# Binder mutations at the surface of a CBS domain-containing protein

The target is a CBS domain-containing protein with this sequence: MRSLKASDVMWNHIEPIRCGEPLTRVVKALLKNHVTGLPVVDEHRKVIGFISEQDCIHALLVSSYHCEGDPIVDDVMFREPVTISPEMAVVDLAQNLGAGKPKVYPVVDHGRLVGIVTRTAILAELARAGCGIELPKYATAED

The starting design is an 83-residue minibinder: HPSEEELKEIFRIALRAIMDAARQYSSAEDIAAEVARTLGAEVEIDKDGNLHITISRDGKVVLKIFVLLSVFEGYSEYYKYNR

Here is the predicted structure of the unmutated complex.
Amino acid sequence: MRSLKASDVMWNHIEPIRCGEPLTRVVKALLKNHVTGLPVVDEHRKVIGFISEQDCIHALLVSSYHCEGDPIVDDVMFREPVTISPEMAVVDLAQNLGAGKPKVYPVVDHGRLVGIVTRTAILAELARAGCGIELPKYATAED
Amino acid sequence: HPSEEELKEIFRIALRAIMDAARQYSSAEDIAAEVARTLGAEVEIDKDGNLHITISRDGKVVLKIFVLLSVFEGYSEYYKYNR
């Protein structure tokens, strides 16, 4: 009977992108974690941006023959990402699913990143609540 | 004539401007106009829909940047299918 919150379904062991990291490391992180985007944090774990697969693809289509640009995440990231609180209800997040809406939500508590909520985690919860289906946890890690 | 390190810095500034414009506008014309305004640069759209950005200082070309915008199918084409 419990109303689930972002903190209940979030992936709290995900390693975020750190400011100053090379774009190539960002691409490896997205692919390794099977996520469409990750938050970017400073040395205090404050969320300063968000970088997606789409951002990376677009940035990689920019070139110059005068130099091999060495882009860092700071040059590519979106600097005003939407974040959510740990107390955000999963049902409220589900109401915001749709075209043009974030697929990954950084969860921020007391100014610090504490996890991410993915669209897959939201889907899994909706399926359990509506159908009683027990699903494997492919997109989230609660380890 | 800038050093390699200075060229990399100019490229990073330009990349940021390109990414910001591409997030704000959907058409190549609007993106080109915004990049030109932000960088003080000449921006041309070629016959294939790609951007050619020319950054100059004191009337001399410092850096030329190519954005393969047409092949990516832009933000507009991607968003159209990703509802």
């Amino acid at each position: 009977m419990r109303s689930l919150k972002a903190s209940d379904v979030m992936w709290n062991h995900i390693e975020p992108i750190r400011c100053g990291e090379p774009l190539t490391r960002v691409v490896k992180a997205l692919l390794k974690n099977h996520v469409t985007g990750l938050p970017v944090v400073d040395e205090h774990r404050k969320v300063i941006g968000f970088i997606s697969e789409q951002d990376c693809i677009h940035a990689l289509l920019v070139s110059s023959y005068h130099c091999e640009g060495d882009p860092i995440v700071d040059d590519v990231m979106f600097r005003e990402p939407v974040t959510i609180s740990p107390e955000m209800a999963v049902v409220d997040l589900a109401q915001n699913l749709g075209a043009g809406k974030p697929k990954v939500y950084p969860v921020v508590d007391h100014g610090r990143l504490v996890g991410i909520v993915t669209r897959t985690a939201i889907l899994a919860e909706l399926a359990r609540a509506g159908c009683g289906i027990e699903l494997p946890k492919y997109a989230t890690a609660e380890d | 004539h800038p050093s390699e390190e200075e060229l990399k810095e100019i490229f990073r500034i330009a990349l940021r401007a390109i990414m910001d414009a591409a997030r704000q506008y959907s058409s190549a014309e609007d993106i080109a106009a915004e990049v030109a305004r932000t960088l003080g640069a000449e921006v041309e759209i070629d016959k294939d829909g790609n951007l050619h950005i020319t950054i100059s200082r004191d009337g001399k070309v410092v850096l030329k940047i190519f954005v393969l915008l047409s092949v990516f199918e832009g933000y507009s084409e991607y968003y159209k299918y990703n509802r």

All structures and effects here come from computing and comparing models of the interface, not from measurement.

## The first helix and the acidic residues it faces

The first step changes R to Y at position 23, in the binder's first helix, and Y to E at loop position 78. The variant ranks higher and becomes the parent sequence. R23 forms a salt bridge with target D55, whereas the tyrosine hydrogen-bonds to D55 and lies against target D55, M77 and F78, plausibly satisfying a site that is part polar, part greasy. Binder E78 gives up the old contact with target Q54. The two contributions cannot be separated.

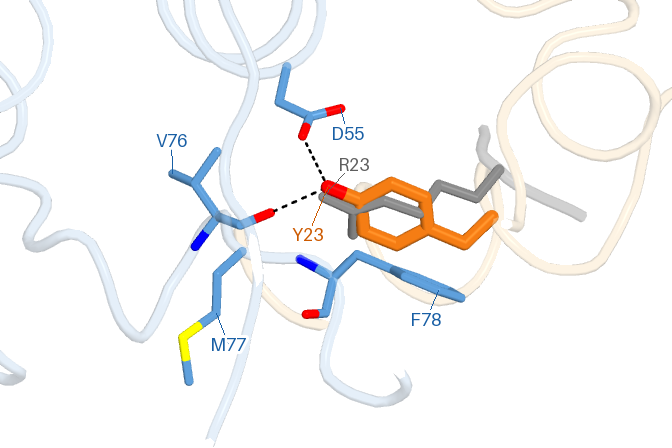
R to Y at position 23, with the old side chain gray, the new one orange, and target D55, V76, M77 and F78 blue. The close-ups each come from a single predicted structure, whose polar contacts are dashed; a bond that most other predictions lack is treated as absent in the text.

Earlier in that helix, L to V at position 7 comes with R to I at position 12, giving a far poorer predicted binder. In the parent sequence, L7 touches target C67, while R12 rests on target I72 and pairs with D75. The variant has no reliable placement, but valine has less reach and isoleucine cannot form the salt bridge.

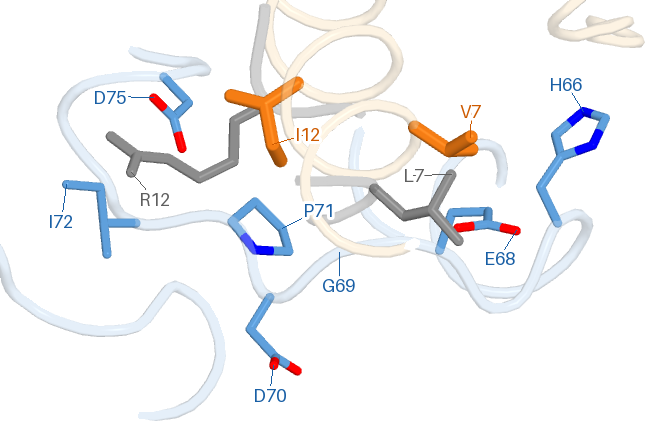
R to I at position 12 and L to V at position 7, near target H66, I72 and D75.

With K to R at position 8 and F to I at position 11, the design ranks far lower. Binder K8 normally pairs with target D70, and F11 lies across target V62, S64 and G69. Arginine keeps the charge, so I suspect the missing ring, although the new complex is too uncertain to show it.

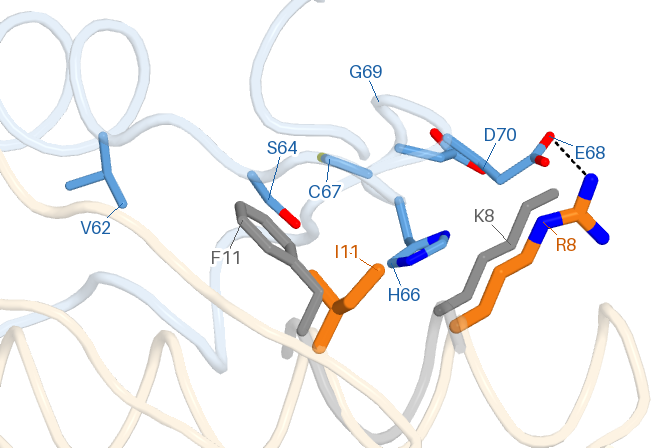
F to I at position 11 and K to R at position 8, facing target V62, S64, G69 and D70.

The next step combines D to W at position 20 with Y to N at position 23, and is expected to hurt badly. Binder D20 loses its salt bridge to target R79, and the tryptophan only grazes target E80. N23 still meets target F78 but makes neither of tyrosine's hydrogen bonds, probably because it is too short.

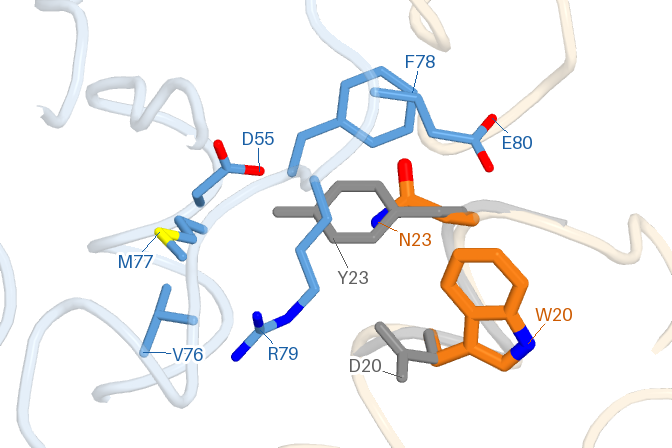
Y to N at position 23 and D to W at position 20, with target D55, F78, R79 and E80.

M to H at position 19, together with D to Y at position 20, ranks far worse. Binder M19 sits on target A59 and V76, a nonpolar patch that should suit flexible methionine better than a polar ring. Tyrosine also removes the charge facing target R79. With no dependable model of the variant, both explanations are inferences.

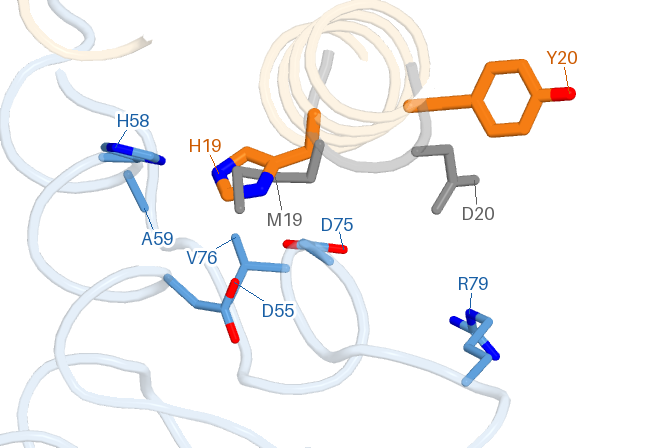
M to H at position 19 and D to Y at position 20, beside target A59, V76 and R79.

Changing K to L at position 8 and Y to E at position 23 is expected to make a much weaker binder. Its position on the target is unresolved. Leucine cannot replace the salt bridge to target D70, and glutamate would put a negative charge beside target D55, where tyrosine offers a hydrogen bond.

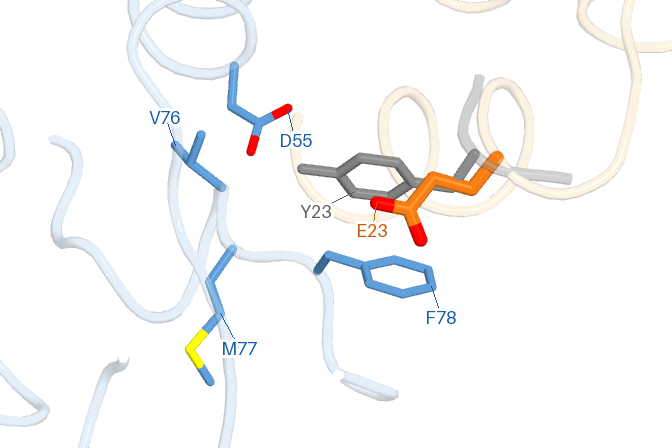
Y to E at position 23, overlaid on the parent sequence's pose near target D55, V76, M77 and F78.

## The third strand and the C-terminal loop

This step takes F to S at position 66, in the third strand, and F to H at loop position 72. The pair ranks far lower. Binder F66 bonds to target S63 backbone to backbone, and F72 leans on target H58. Serine could make the same bond, so the cost may lie in a less stable strand or poorer loop packing, but no trustworthy pose emerges to decide.

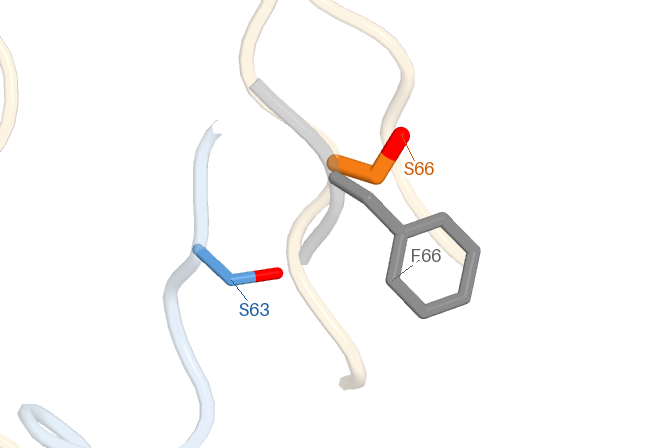
F to S at position 66, superposed on the parent sequence's pose beside target S63.

L to Q at position 63, in the same strand, and R to Q at position 83, the C terminus, give a far better predicted binder, and both are carried forward. Where L63 only brushes the surface, Q63 hydrogen-bonds to target S64 and lies against H66. Its neighbour K64 gains a backbone pairing with target Y65.

Binder Q83 gives up arginine's salt bridge to target D55 but keeps the contacts with target F50 and V104. It adds packing against target P81, V82 and P102, and hydrogen bonds to the backbone of V82 and K103. An amide can both donate and accept hydrogen bonds, which may suit these sites, though neither mutation is tested alone.

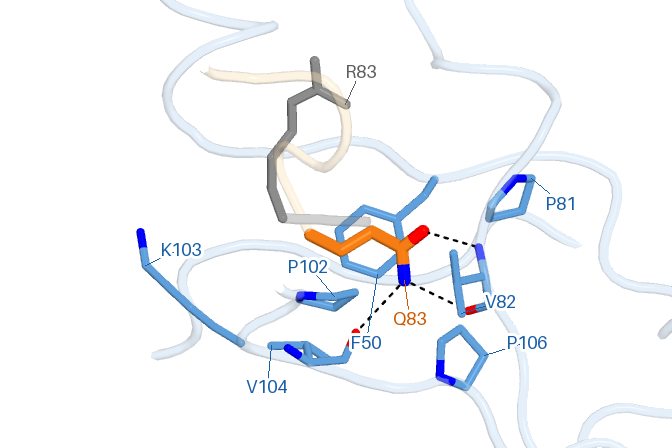
R to Q at position 83, among target F50, P81, V82, P102, K103 and V104.

## Around target D55 and R79

On the new parent sequence, K to I at position 8 and Y to R at position 23 rank far worse. I8 loses the salt bridge to target D70 and scarcely reaches C67. R23 pairs with target D55 but lacks tyrosine's packing on M77, and binder Q83 slips off target F50 and P81. One new salt bridge apparently does not repay these losses.

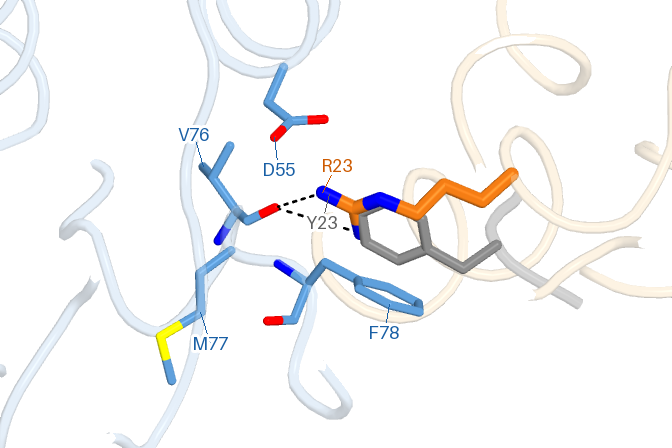
Y to R at position 23, with target D55, V76, M77 and F78.

Next come I to E at strand position 65 and Y to Q at loop position 75, which are expected to hurt greatly. Binder I65 rests on target S64, while Y75 lies against target Q54 and H58 and hydrogen-bonds to both the side chain and backbone of D55. The variant cannot be placed with confidence. Glutamine probably cannot do both of tyrosine's jobs, and glutamate favors strands less than isoleucine does.

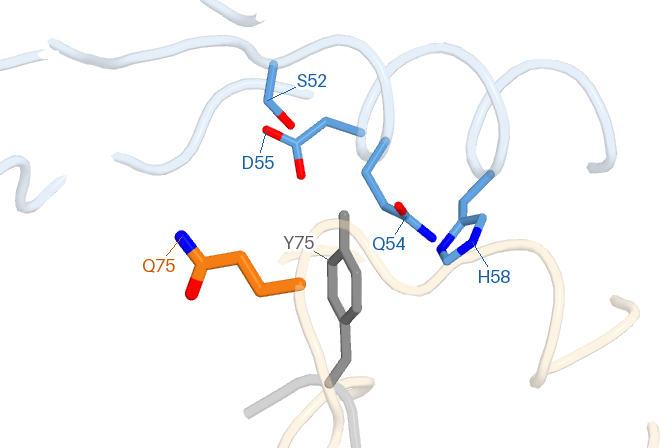
Y to Q at position 75, overlaid on the parent sequence's pose by target S52, Q54, D55 and H58.

A step with R to K at position 16 and Y to W at position 23, both in the helix, ranks lower. R16 hydrogen-bonds to the backbone of target D74, D75 and M77. Lysine, lacking the branched guanidinium group, loses those bonds yet stays near the like charge of target R79. W23 keeps only the contact with target F78, suggesting that a ring without the hydroxyl is an incomplete substitute.

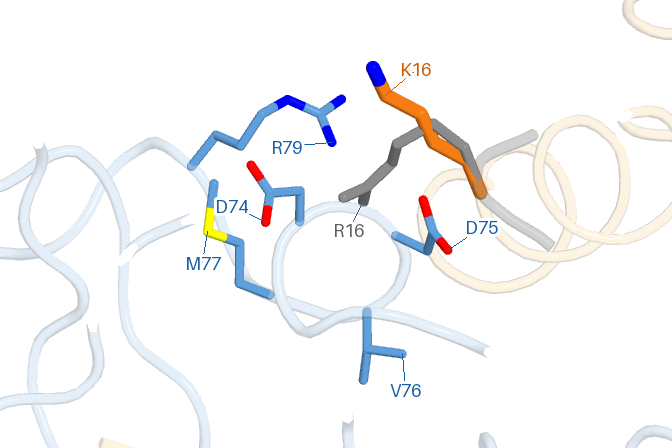
R to K at position 16, beside target D74, D75, V76, M77 and R79.

## The target's strand and loop from V62 to D70

F to D at position 11 with Q to M at position 83 yields a far poorer predicted binder. D11 touches target H66 instead of V62, S63, S64 and G69, and nearby binder L7 and K8 lose packing too. M83 retains the backbone pairing with target K103 and V104 but not glutamine's additional hydrogen bonds. Either site could be responsible.

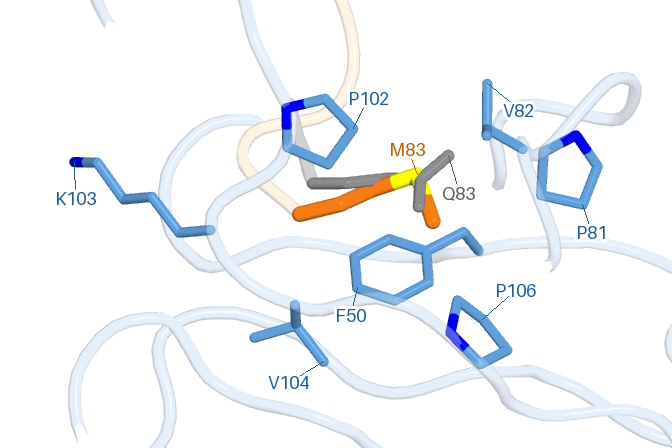
Q to M at position 83, among target F50, P81, P102, K103, V104 and P106.

When F to Q at position 11 accompanies K to I at loop position 80, the design ranks much lower. I80 gains contacts with target V82, G100, K101 and P102. Q11, however, keeps only target G69, now with a hydrogen bond, and binder L7 leaves target H66 and C67. The losses around the helix seem to outweigh the added loop packing.

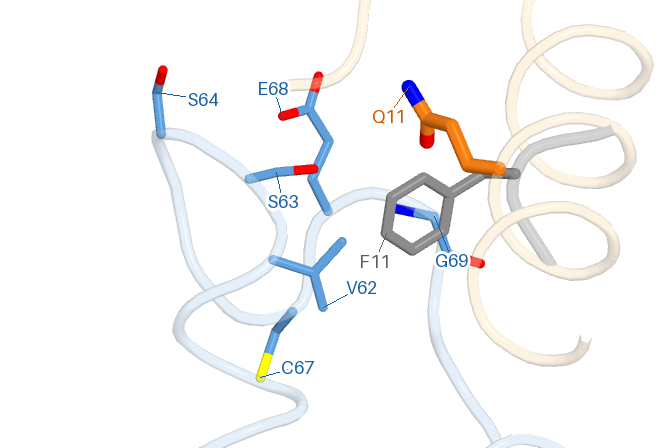
F to Q at position 11, facing target V62, S63, S64 and G69.

The mutations I to Y at position 65 and V to H at loop position 71 are expected to weaken binding greatly. Binder Y65 meets target S64 just as isoleucine does. H71 finds no stable partner, whereas valine nestles against target H58 and L61, so that spot may prefer a small nonpolar side chain. Several helix contacts also disappear.

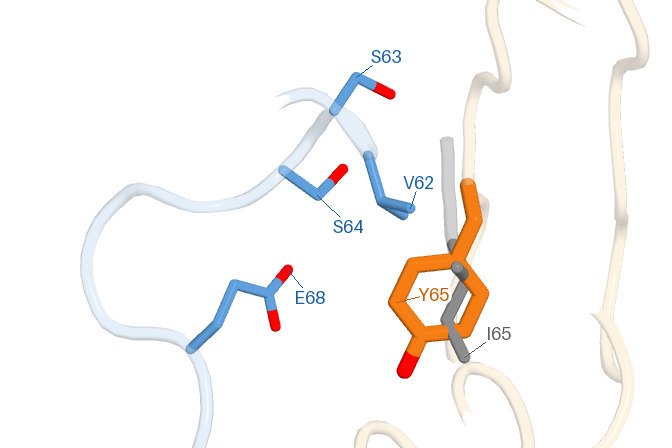
I to Y at position 65, next to target V62, S63, S64 and E68.

In the helix, L to H at position 7 and F to V at position 11 rank far worse. H7 leaves target H66 and C67 and only skims E68, while V11 reaches just target G69. Valine is nonpolar like phenylalanine, which suggests that this site also needs the ring's size.

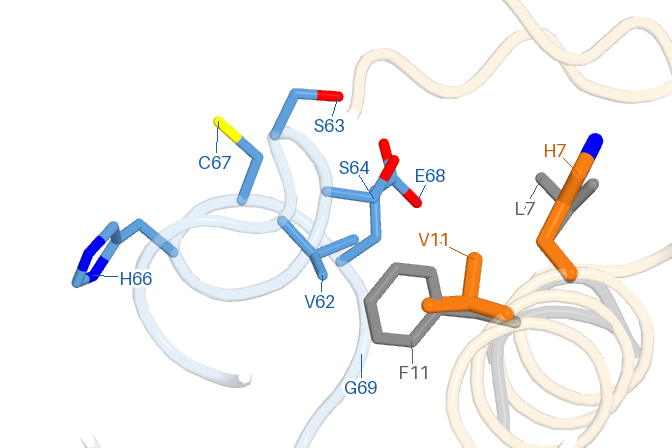
F to V at position 11 and L to H at position 7, with target V62, S64, H66, C67 and G69.

In the strand, K to L at position 64 and V to Y at position 67 make a much poorer predicted binder. L64 loses lysine's packing and backbone hydrogen bonds with target Y65 and H66. Y67 gains a backbone bond to target V62, but its packing shifts from V62 to S64, and binder F11 loses V62 as well. The bulkier ring may disturb how helix and strand share this surface.

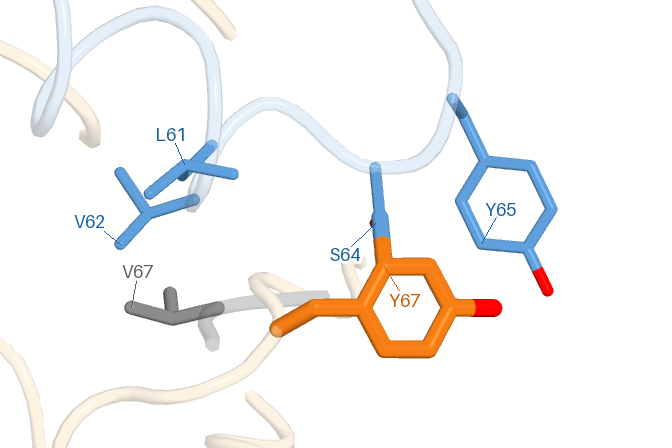
V to Y at position 67, beside target L61, V62, S64 and Y65.

## The whole interface

The best design is the parent sequence from the eighth step, which ranks far higher than the start. It carries R to Y at position 23, L to Q at position 63, Y to E at position 78 and R to Q at position 83.

Its sequence is: HPSEEELKEIFRIALRAIMDAAYQYSSAEDIAAEVARTLGAEVEIDKDGNLHITISRDGKVVQKIFVLLSVFEGYSEEYKYNQ

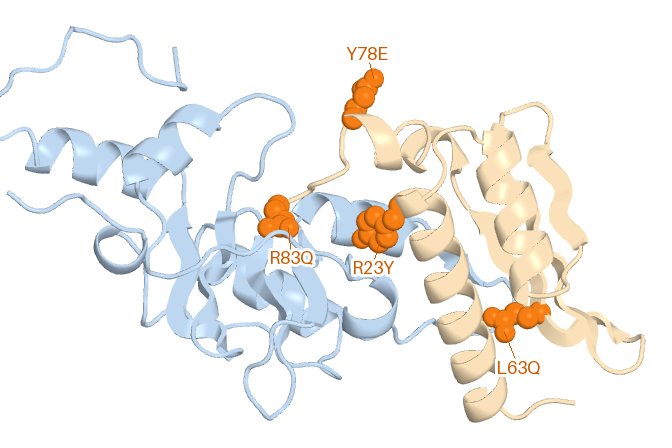
The final complex, with the target pale blue, the binder pale orange and side chains that differ from the start as orange spheres.

Because the mutations come in pairs, preferences at single positions are inferred. The predictions favor a binder helix with a nonpolar face: L7, a broad ring at F11, and L15, I18 and M19 over target A59, V62 and V76. Around that face they favor complementary charges, with binder K8, R12 and D20 meeting target D70, D75 and R79. Binder R16 bonds to the target's backbone, and Y23 offers both a ring and a hydroxyl near target F78 and D55.

Beyond the helix, they favor a binder strand from Q63 to V67 that pairs with the target's backbone, a compact V71 and aromatic F72 and Y75 around target H58, and a neutral amide at position 83. They disfavor smaller or polar residues at position 11, lost salt bridges along the helix at positions 8, 12 and 20, replacements for either Y23 or Y75, and extra bulk at positions 67 and 71.